# Editing an antibody against 2'-5' RNA ligase

A histidine sits on a strand of 2'-5' RNA ligase, with a threonine two places along. Both can form hydrogen bonds, and both belong to the site approached here by an antibody Fv. All structures and binding outcomes below are computed predictions, and none comes from an assay.

Target: MHSLELLLDPASDEAVRDEWRVLSAAGLPSQGDHAGTSNAPHVTLVARPGLDPAADPRLLPLSAALPLPAELGGLLLFGAPPRGLVLVRPVVVTGELLDLHARVHESLGGAGDVPHTVPGRWTPHVTLASRLTPEQVARAVDALADADIPSTRPVVLSQLRRWDPSTGAIIALGPVTADEGDGAGRRPRRSGERTRDGLE

Starting binder: VH: QVQLKESGPGLVAPSQSLSITCTVSGFLLDFFGVNWIRQPPGKGLEWLGMILDDGEKFYNSALKSRLSITKDNSKSQVFLKMNSLQTDDTARYYCARTISYDGLLVAPLYWGQGTLVTVSA VL: DIQMTQTTSSLSASLGDRVTISCRASHDIDNYLNWYQQKPDGTLKLLIYYAENLMSGVPSRFSGSGSGTDYSLTISNLEQEDVATYFCQQQFTDPATFGGGTKLEIK

This is the structural model for those sequences.
């Protein structure tokens, strides 16, 4: 799927990567098992079989809503046996987050969204692990608790990006940070991020 | 332009092994999974298995003991091997690129034209 | 395994008709249901994913509906190019099973 995604600020990104490392160290499935440089904690706003690059100019101005303070909630499960469970942290839903989500979909237009990304039906989240058994979920809960990982965490949503899996491209959609200085549209990097969550 | 092309032996004797190569273009196997599906003549479609972008494999449980799916990302090739062929393994064999999204199962989107394999003495 | 049943194996209709093809799952598949078109020459394409989402480039006369165990593909204003066999497929759990197909012919 092509997607529009929110990235976390560096501190929040590192905190989620710590959770990924805790799961890996416990011998459990983890989103951190993927070694690619584009593998990053993120929140999916839109997922479709295709996204037209011509929409990027309409999306760029929406990054003015960032940075956006938010909160990761307690653990949540998607999926079901035997397909496997997906362990995530939901993003606490606020009016500002819902407004950004709705404006992104309005500016993008069209249809073909996966059900959990449609306005009014969105479950915003950051993925920790995929393809877990119920026993592995129990072990994941214990491992995170043993590592003193807090049950909730303040985070900052900092950047908007588009993922193009047909080319492996990542297209930055802002906002421009003081350290970058070159706005959206920079040549995409090859992504190592997994496009599969919960698949058997 | 996304393309998948199956290349197989055409005719195979019973009890032997089948090997089919799926050659892909217009996308990278590093970012997409590939399904294998077959269709016996005049019959419906049967999912055989898939190999994902990270190399993880899934097989139809009824056929798992006879199937092997592998790939070579640098050659843009996916390989299907099936052992212990019988006449009811006669079918058109397809490879199809998978679409995947955030924790959800994916559909085969782009299909090859298929290659006919006949199992006959 | 989840069995997918298309009770109608063959359907005849006239140009311009509205036709409905049914598909039933043995278990609740939570809208993880796809529809494929196979032309007479054997070429396959995905029409609809997640029960109701139309693929880009598929004519708007195609639509999908349903939930739980019961799903339908509807073709309005039937055209000659719609002569094909239509398969449903569940992707709720492995193996991703297909229905037996419904062959659509023009009278």
């Amino acid at each position: 799927m092509h997607s529009l995604e929110l990235l976390l600020d560096p501190a929040s990104d590192e905190a989620v990567r710590d959770e990924w490392r805790v799961l890996s160290a416990a011998g459990l499935p983890s989103q951190g098992d993927h070694a690619g440089t584009s593998n990053a904690p993120h929140v999916t706003l839109v997922a479709r079989p295709g996204l037209d690059p011509a929409a990027d100019p309409r999306l760029l101005p929406l990054s003015a809503a960032l940075p956006l303070p938010a909160e990761l909630g307690g653990l949540l499960l998607f999926g079901a046996p035997p397909r496997g469970l997906v362990l995530v942290r939901p993003v606490v839903v606020t009016g500002e987050l819902l407004d950004l989500h709705a404006r992104v979909h309005e500016s993008l237009g069209g249809a073909g969204d996966v059900p959990h990304t449609v306005p009014g039906r969105w479950t915003p989240h950051v993925t920790l692990a995929s393809r877990l058994t119920p026993e592995q979920v129990a072990r994941a809960v214990d491992a995170l608790a043993d590592a003193d990982i807090p049950s909730t965490r303040p985070v900052v949503l900092s950047q908007l990006r588009r993922w193009d899996p047909s080319t492996g491209a990542i297209i930055a959609l802002g906002p421009v940070t003081a350290d970058e200085g070159d706005g959206a549209g920079r040549r995409p990097r090859r992504s190592g991020e997994r496009t599969r969550d919960g698949l058997e | 332009q996304v393309q998948l092309k199956e290349s197989g032996p055409g005719l195979v004797a019973p009890s032997q092994s089948l090997s089919i190569t799926c050659t892909v273009s217009g996308f990278l196997l590093d970012f997409f999974g590939v399904n294998w599906i077959r269709q016996p003549p005049g019959k419906g479609l049967e999912w055989l298995g898939m190999i994902l972008d990270d190399g993880e494999k899934f097989y139809n449980s009824a056929l798992k003991s006879r199937l092997s799916i592998t790939k070579d990302n640098s050659k843009s090739q996916v390989f299907l091997k099936m052992n212990s062929l019988q006449t009811d393994d006669t079918a058109r064999y397809y490879c199809a690129r998978t679409i995947s999204y955030d924790g959800l199962l994916v559909a085969p989107l782009y299909w090859g034209q298929g290659t006919l394999v006949t199992v006959s003495a | 395994d989840i069995q997918m049943t298309q009770t109608t194996s063959s359907l005849s209709a006239s140009l311009g008709d509205r036709v409905t093809i049914s598909c039933r799952a043995s278990h609740d598949i939570d809208n993880y249901l796809n529809w494929y078109q196979q032309k007479p020459d054997g070429t396959l394409k995905l029409l609809i994913y997640y029960a109701e989402n139309l693929m880009s480039g598929v004519p708007s006369r195609f639509s999908g509906s349903g939930s739980g165990t019961d799903y339908s593909l509807t073709i309005s204003n039937l055209e000659q190019e719609d002569v094909a066999t239509y398969f449903c497929q569940q992707q709720f759990t492995d193996p991703a099973t297909f229905g037996g197909g419904t062959k659509l012919e023009i009278k």

The prefixes H: and L: mark the binder's heavy and light chains, while target residues, such as that histidine, H125, have none. Numbering is sequential along each chain. Each variant is compared with the incumbent, the best design so far.

## H:D54Q and H:D102E

Problem: Do H:D54Q and H:D102E weaken the predicted interaction?

Solution: No, it is predicted to tighten, and this variant becomes the incumbent. In CDR-H3, H:E102 keeps the aspartate's hydrogen bonds to H125 and T127, adds packing against H125, and no longer lies near the like charge of D197. In CDR-H2, H:Q54 trades a salt bridge with R196 for hydrogen bonding and packing with H34. Glutamate's extra reach may suit the strand, but the edits arrive together, so neither takes sole credit.

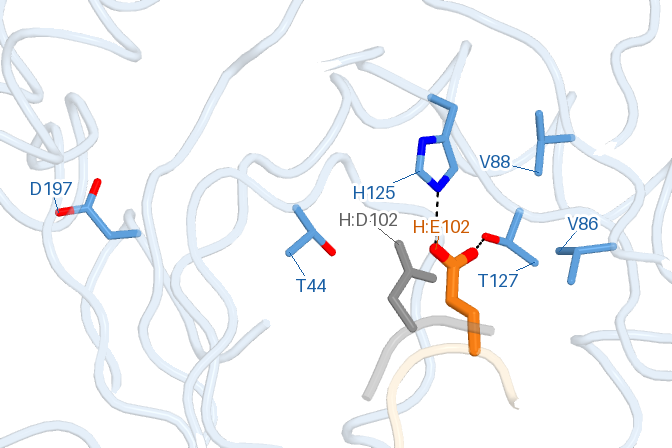
H:D102E near H125, T127 and D197, with the old side chain gray, the new one orange and target residues blue. Only one of the repeated predictions is pictured each time, with dashes for its possible hydrogen bonds; a bond that most other predictions lack is treated as absent in the text.

## H:L105P

Problem: Is predicted binding impaired by H:L105P?

Solution: Not at all; it is greatly enhanced in the model, and the edit is kept. The CDR-H3 leucine rests against V114, whereas the proline makes a backbone hydrogen bond to R83. Nearby, H:S100 gains a backbone hydrogen bond with M1, as does H:E102 with S130. Proline restricts the backbone, so it may hold the loop in a shape that suits these bonds.

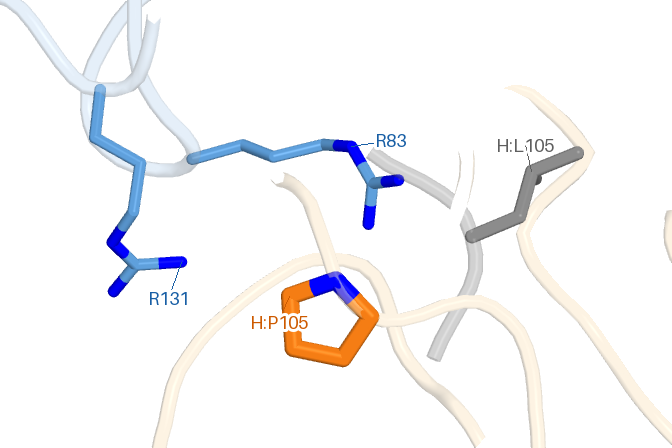
H:L105P near R83 and R131, with the old binder laid onto the new pose.

## L:N53V

Problem: If the incumbent acquires L:N53V, which way is binding expected to move?

Solution: Upward, by the prediction, so the edit carries forward. This CDR-L2 position gives up a hydrogen bond to the backbone of D113 and settles against G112 and P115, while L:Y49 gains a hydrogen bond to the backbone of V114. A compact nonpolar side chain plausibly matches this glycine and proline surface better than an amide.

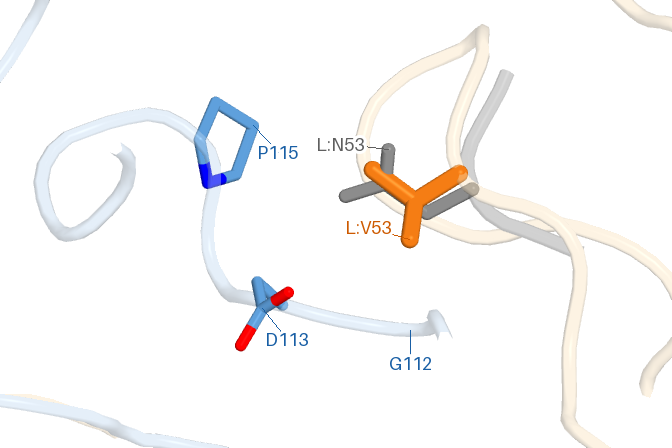
L:N53V beside G112, D113 and P115.

## L:L54R

Problem: Does the L:L54R variant hold the target more tightly in the model?

Solution: Seemingly not; its predicted grip stays similar, and the incumbent stands. Leucine and arginine both merely graze G112 from CDR-L2, which probably leaves the new charge little to act on.

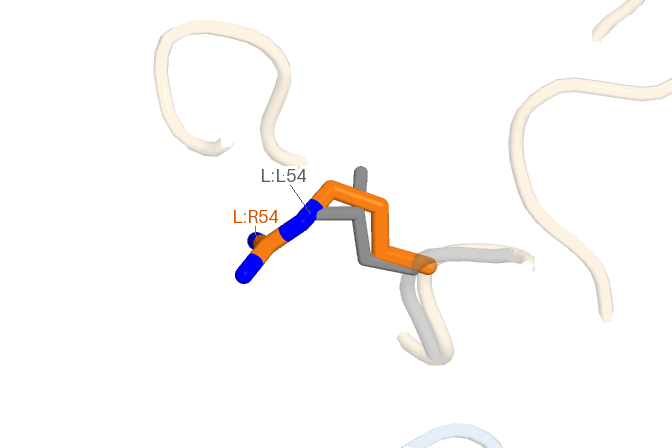
L:L54R, with no target residue close enough to be drawn.

## H:F32Y

Problem: If we swap in H:F32Y, does the modelled binder hold on any differently?

Solution: Not really; predicted binding is much as before, and the edit is dropped. Either ring at this CDR-H1 position lies against P165 and S166, and the added hydroxyl finds no evident partner.

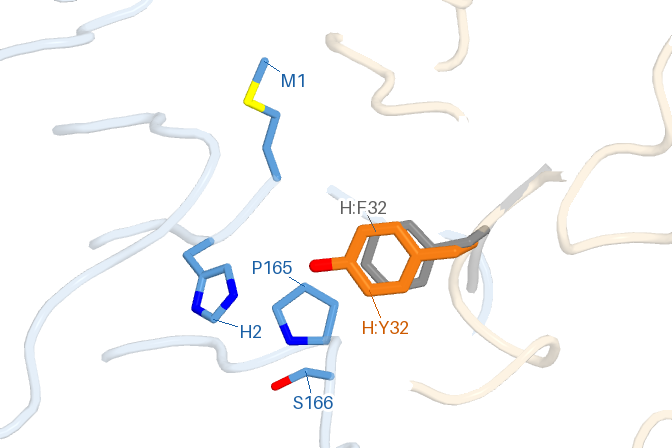
H:F32Y with M1, H2, P165 and S166.

## H:F32W and L:Y49L

Problem: Would H:F32W with L:Y49L hurt the predicted grip?

Solution: Yes, it would weaken modelled binding, so neither edit is kept. H:W32 retains P165 but loses S166. In the light framework, leucine keeps only M1, giving up the tyrosine's packing on P49 and its hydrogen bonds to the backbone of G112 and V114. The pose shifts, and H:F31 leaves W163, P165 and G168. The bulkier ring, the missing tyrosine or both could be responsible.

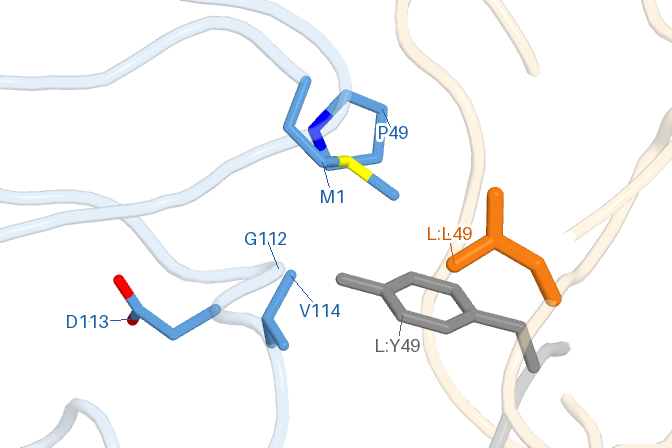
L:Y49L among M1, P49, G112 and V114.

## H:Y101M

Problem: Does H:Y101M weaken the computed interaction?

Solution: Yes, it is predicted to weaken sharply, and the incumbent stays. The CDR-H3 tyrosine nestles among M1, A47, V114 and T117, while methionine only brushes L199. H:E102 also stops packing against H125. A flexible chain apparently cannot fill the space as the broad ring does.

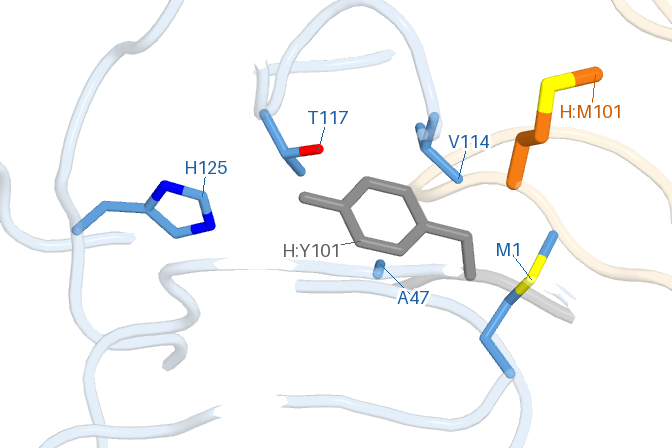
H:Y101M with M1, A47, V114, T117 and H125.

## L:E52D

Problem: Is modelled binding impaired by L:E52D?

Solution: No, it is predicted to be preserved, and the incumbent is unchanged. The CDR-L2 glutamate forms a salt bridge with R121, whereas the shorter aspartate has no lasting target contact. That bridge seems to add little, as is common when water competes for the charges.

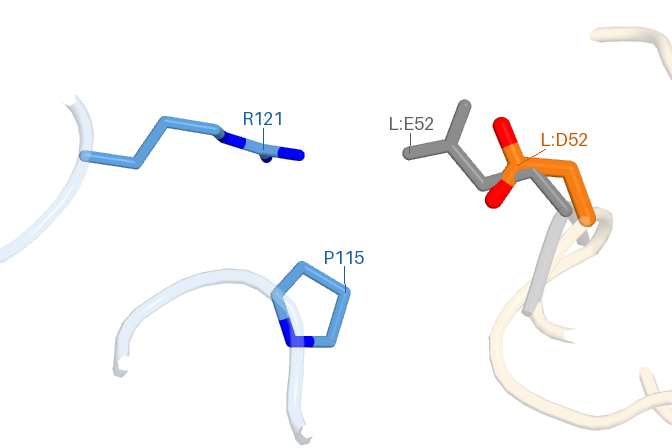
L:E52D near P115 and R121.

## L:Y49R and L:V53I

Problem: If the incumbent takes on L:Y49R and L:V53I, where does predicted binding go?

Solution: Downward, the model suggests, so both are set aside. L:I53 touches G112 and P115 just as valine does. L:R49 keeps P49 and the hydrogen bond to G112, but loses M1 and the bond to V114. Elsewhere, H:Y101 parts from T117 and L:E52 from R121. The contacts cast more suspicion on the arginine, though this pair cannot separate the causes.

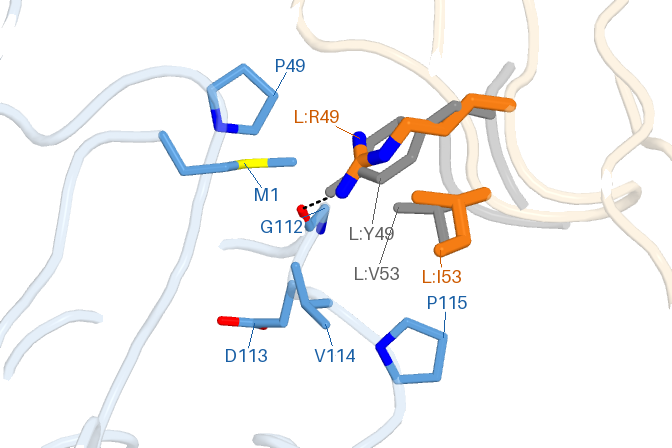
L:Y49R and L:V53I with M1, P49, G112, V114 and P115.

## H:Y101G

Problem: Is the H:Y101G variant predicted to hold the target more tightly?

Solution: Seemingly not; its computed grip loosens greatly, and the tyrosine stays. Glycine abandons M1, A47, V114 and T117 and only skims the target's tail, G198 to E200. The binder shifts, with H:Q54 losing H34 and H:E102 its packing on H125. As with methionine, removing the ring seems to unsettle other contacts too.

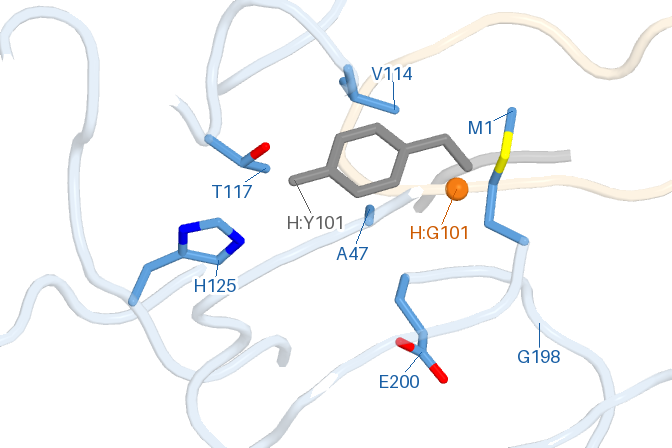
H:Y101G with M1, A47, V114, T117, G198 and E200.

## H:G103H

Problem: With H:G103H swapped in, does the predicted hold change?

Solution: Yes, the modelled binder holds on far less well, and the edit is rejected. The CDR-H3 glycine makes only glancing contact with S130 and R131. Histidine reaches F78, G79 and H116, but the pose moves, and H:E102 loses both V86 and its backbone hydrogen bond to S130. The loop probably needs glycine's small size or backbone freedom to seat its neighbors.

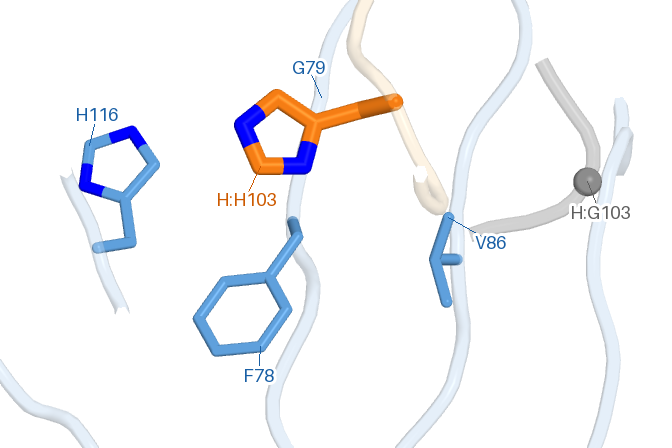
H:G103H near F78, G79, V86 and H116, with the old binder laid onto the new pose.

## H:L109F

Problem: Would H:L109F hurt the binder's modelled grip?

Solution: No, binding is expected to hold steady, and the incumbent remains. Phenylalanine turns a faint CDR-H3 contact with P49 into real packing, while H:Q54 loses its hydrogen bond to H34. The changes may offset each other, or both may be minor.

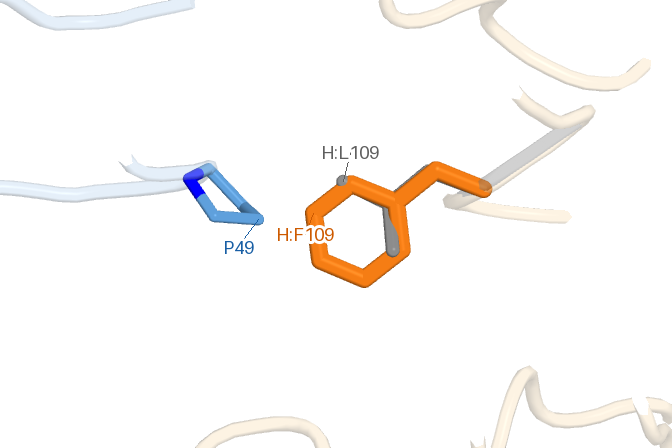
H:L109F beside P49.

## H:L109D and L:Y32L

Problem: Do H:L109D and L:Y32L weaken the predicted interaction?

Solution: No, it tightens in the model, and this variant is the new incumbent. H:D109 is as marginal to P49 as the leucine, and L:L32 in CDR-L1 leans on R83 as the tyrosine does. Elsewhere, H:L28 gains S166 and H:Q54 loses its hydrogen bond to H34. These contacts do not explain the gain or show which edit supplies it.

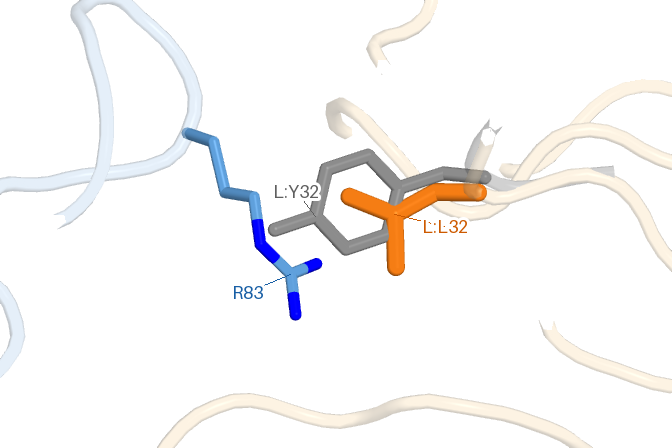
L:Y32L beside R83.

## L:Y49L and L:Y50R

Problem: Is computed binding impaired by L:Y49L with L:Y50R?

Solution: Yes, it is predicted to suffer, and both tyrosines stay. L:L49 hardly reaches M1 and P49 and loses the hydrogen bond to G112. In CDR-L2, L:Y50 covers V114 and P115, whereas arginine gives that up and brings a positive charge near R83. Lost packing and repulsion may both contribute.

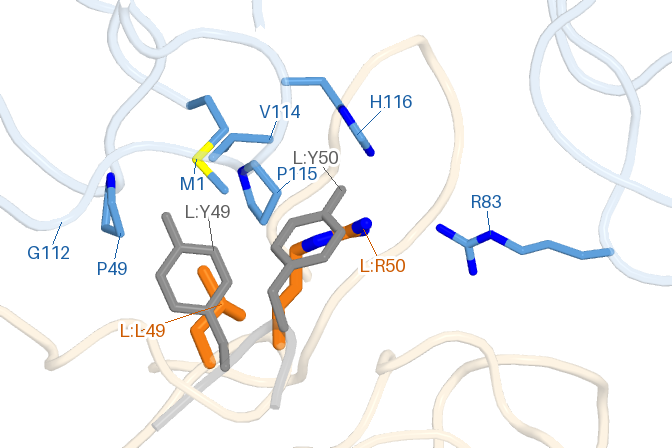
L:Y49L and L:Y50R with M1, P49, R83, G112, V114 and P115.

## H:Q54L and H:F58L

Problem: Supposing the incumbent acquires H:Q54L and H:F58L, which way does modelled binding move?

Solution: Probably nowhere; the prediction stays flat, and neither CDR-H2 edit is kept. H:L54 still lies against H34, while H:L58 nearly loses touch with R131. That arginine instead gains packing from H:L52 and a salt bridge from H:E56, which may compensate.

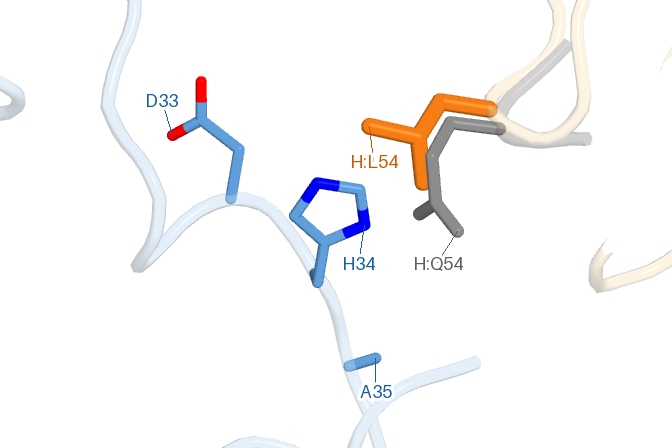
H:Q54L near D33, H34 and A35.

## H:Q54D and H:L104Q

Problem: Does the variant with H:Q54D and H:L104Q hold on more tightly in the model?

Solution: Seemingly not; its predicted grip is similar, so the incumbent stands. H:D54 exchanges contact with H34 for a salt bridge to R131. In CDR-H3, H:Q104 leaves R83, keeps R131, meets G84 and V86, and hydrogen bonds to the backbone of G84. H:F58 loses R131. The new polar contacts may only repay the lost packing and the cost of shedding water.

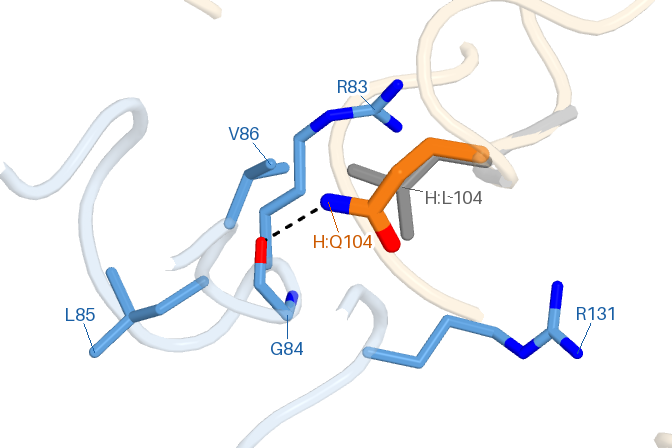
H:L104Q among R83, G84, V86 and R131.

## The resulting design

The best design overall carries H:D54Q, H:D102E, H:L105P, H:L109D, L:Y32L and L:N53V. It is predicted to bind far better than the start, and its interface is modelled with confidence.

Final binder: VH: QVQLKESGPGLVAPSQSLSITCTVSGFLLDFFGVNWIRQPPGKGLEWLGMILDQGEKFYNSALKSRLSITKDNSKSQVFLKMNSLQTDDTARYYCARTISYEGLPVAPDYWGQGTLVTVSA VL: DIQMTQTTSSLSASLGDRVTISCRASHDIDNLLNWYQQKPDGTLKLLIYYAEVLMSGVPSRFSGSGSGTDYSLTISNLEQEDVATYFCQQQFTDPATFGGGTKLEIK

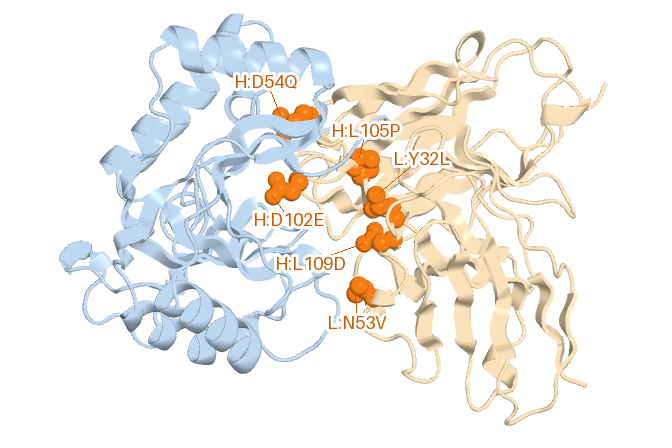
The whole final complex, with the target pale blue, the binder pale orange and side chains that differ from the start as orange spheres.

## What this target wants

The predictions favor an interface built around CDR-H3: tyrosine at H:101 against A47, V114 and T117, glycine at H:103, and proline at H:105 with its backbone bond to R83. Glutamate at H:102 bonds to H125 and T127, although its advantage appears only in a paired edit, as does that of H:D109 and L:L32.

On the light chain, they favor a small nonpolar residue at L:53 against G112 and P115. They also lean toward tyrosines at L:49 and L:50 along the same stretch of target: every variant replacing L:Y49 fares worse, though none changes it alone.

The substitutions tried at H:54, H:58, H:104, L:52 and L:54 look tolerated, and an added salt bridge is no guarantee of better predicted binding. Positive charge facing R83 is suspect. Above all, the predictions advise against removing the ring at H:101 or adding bulk at H:103.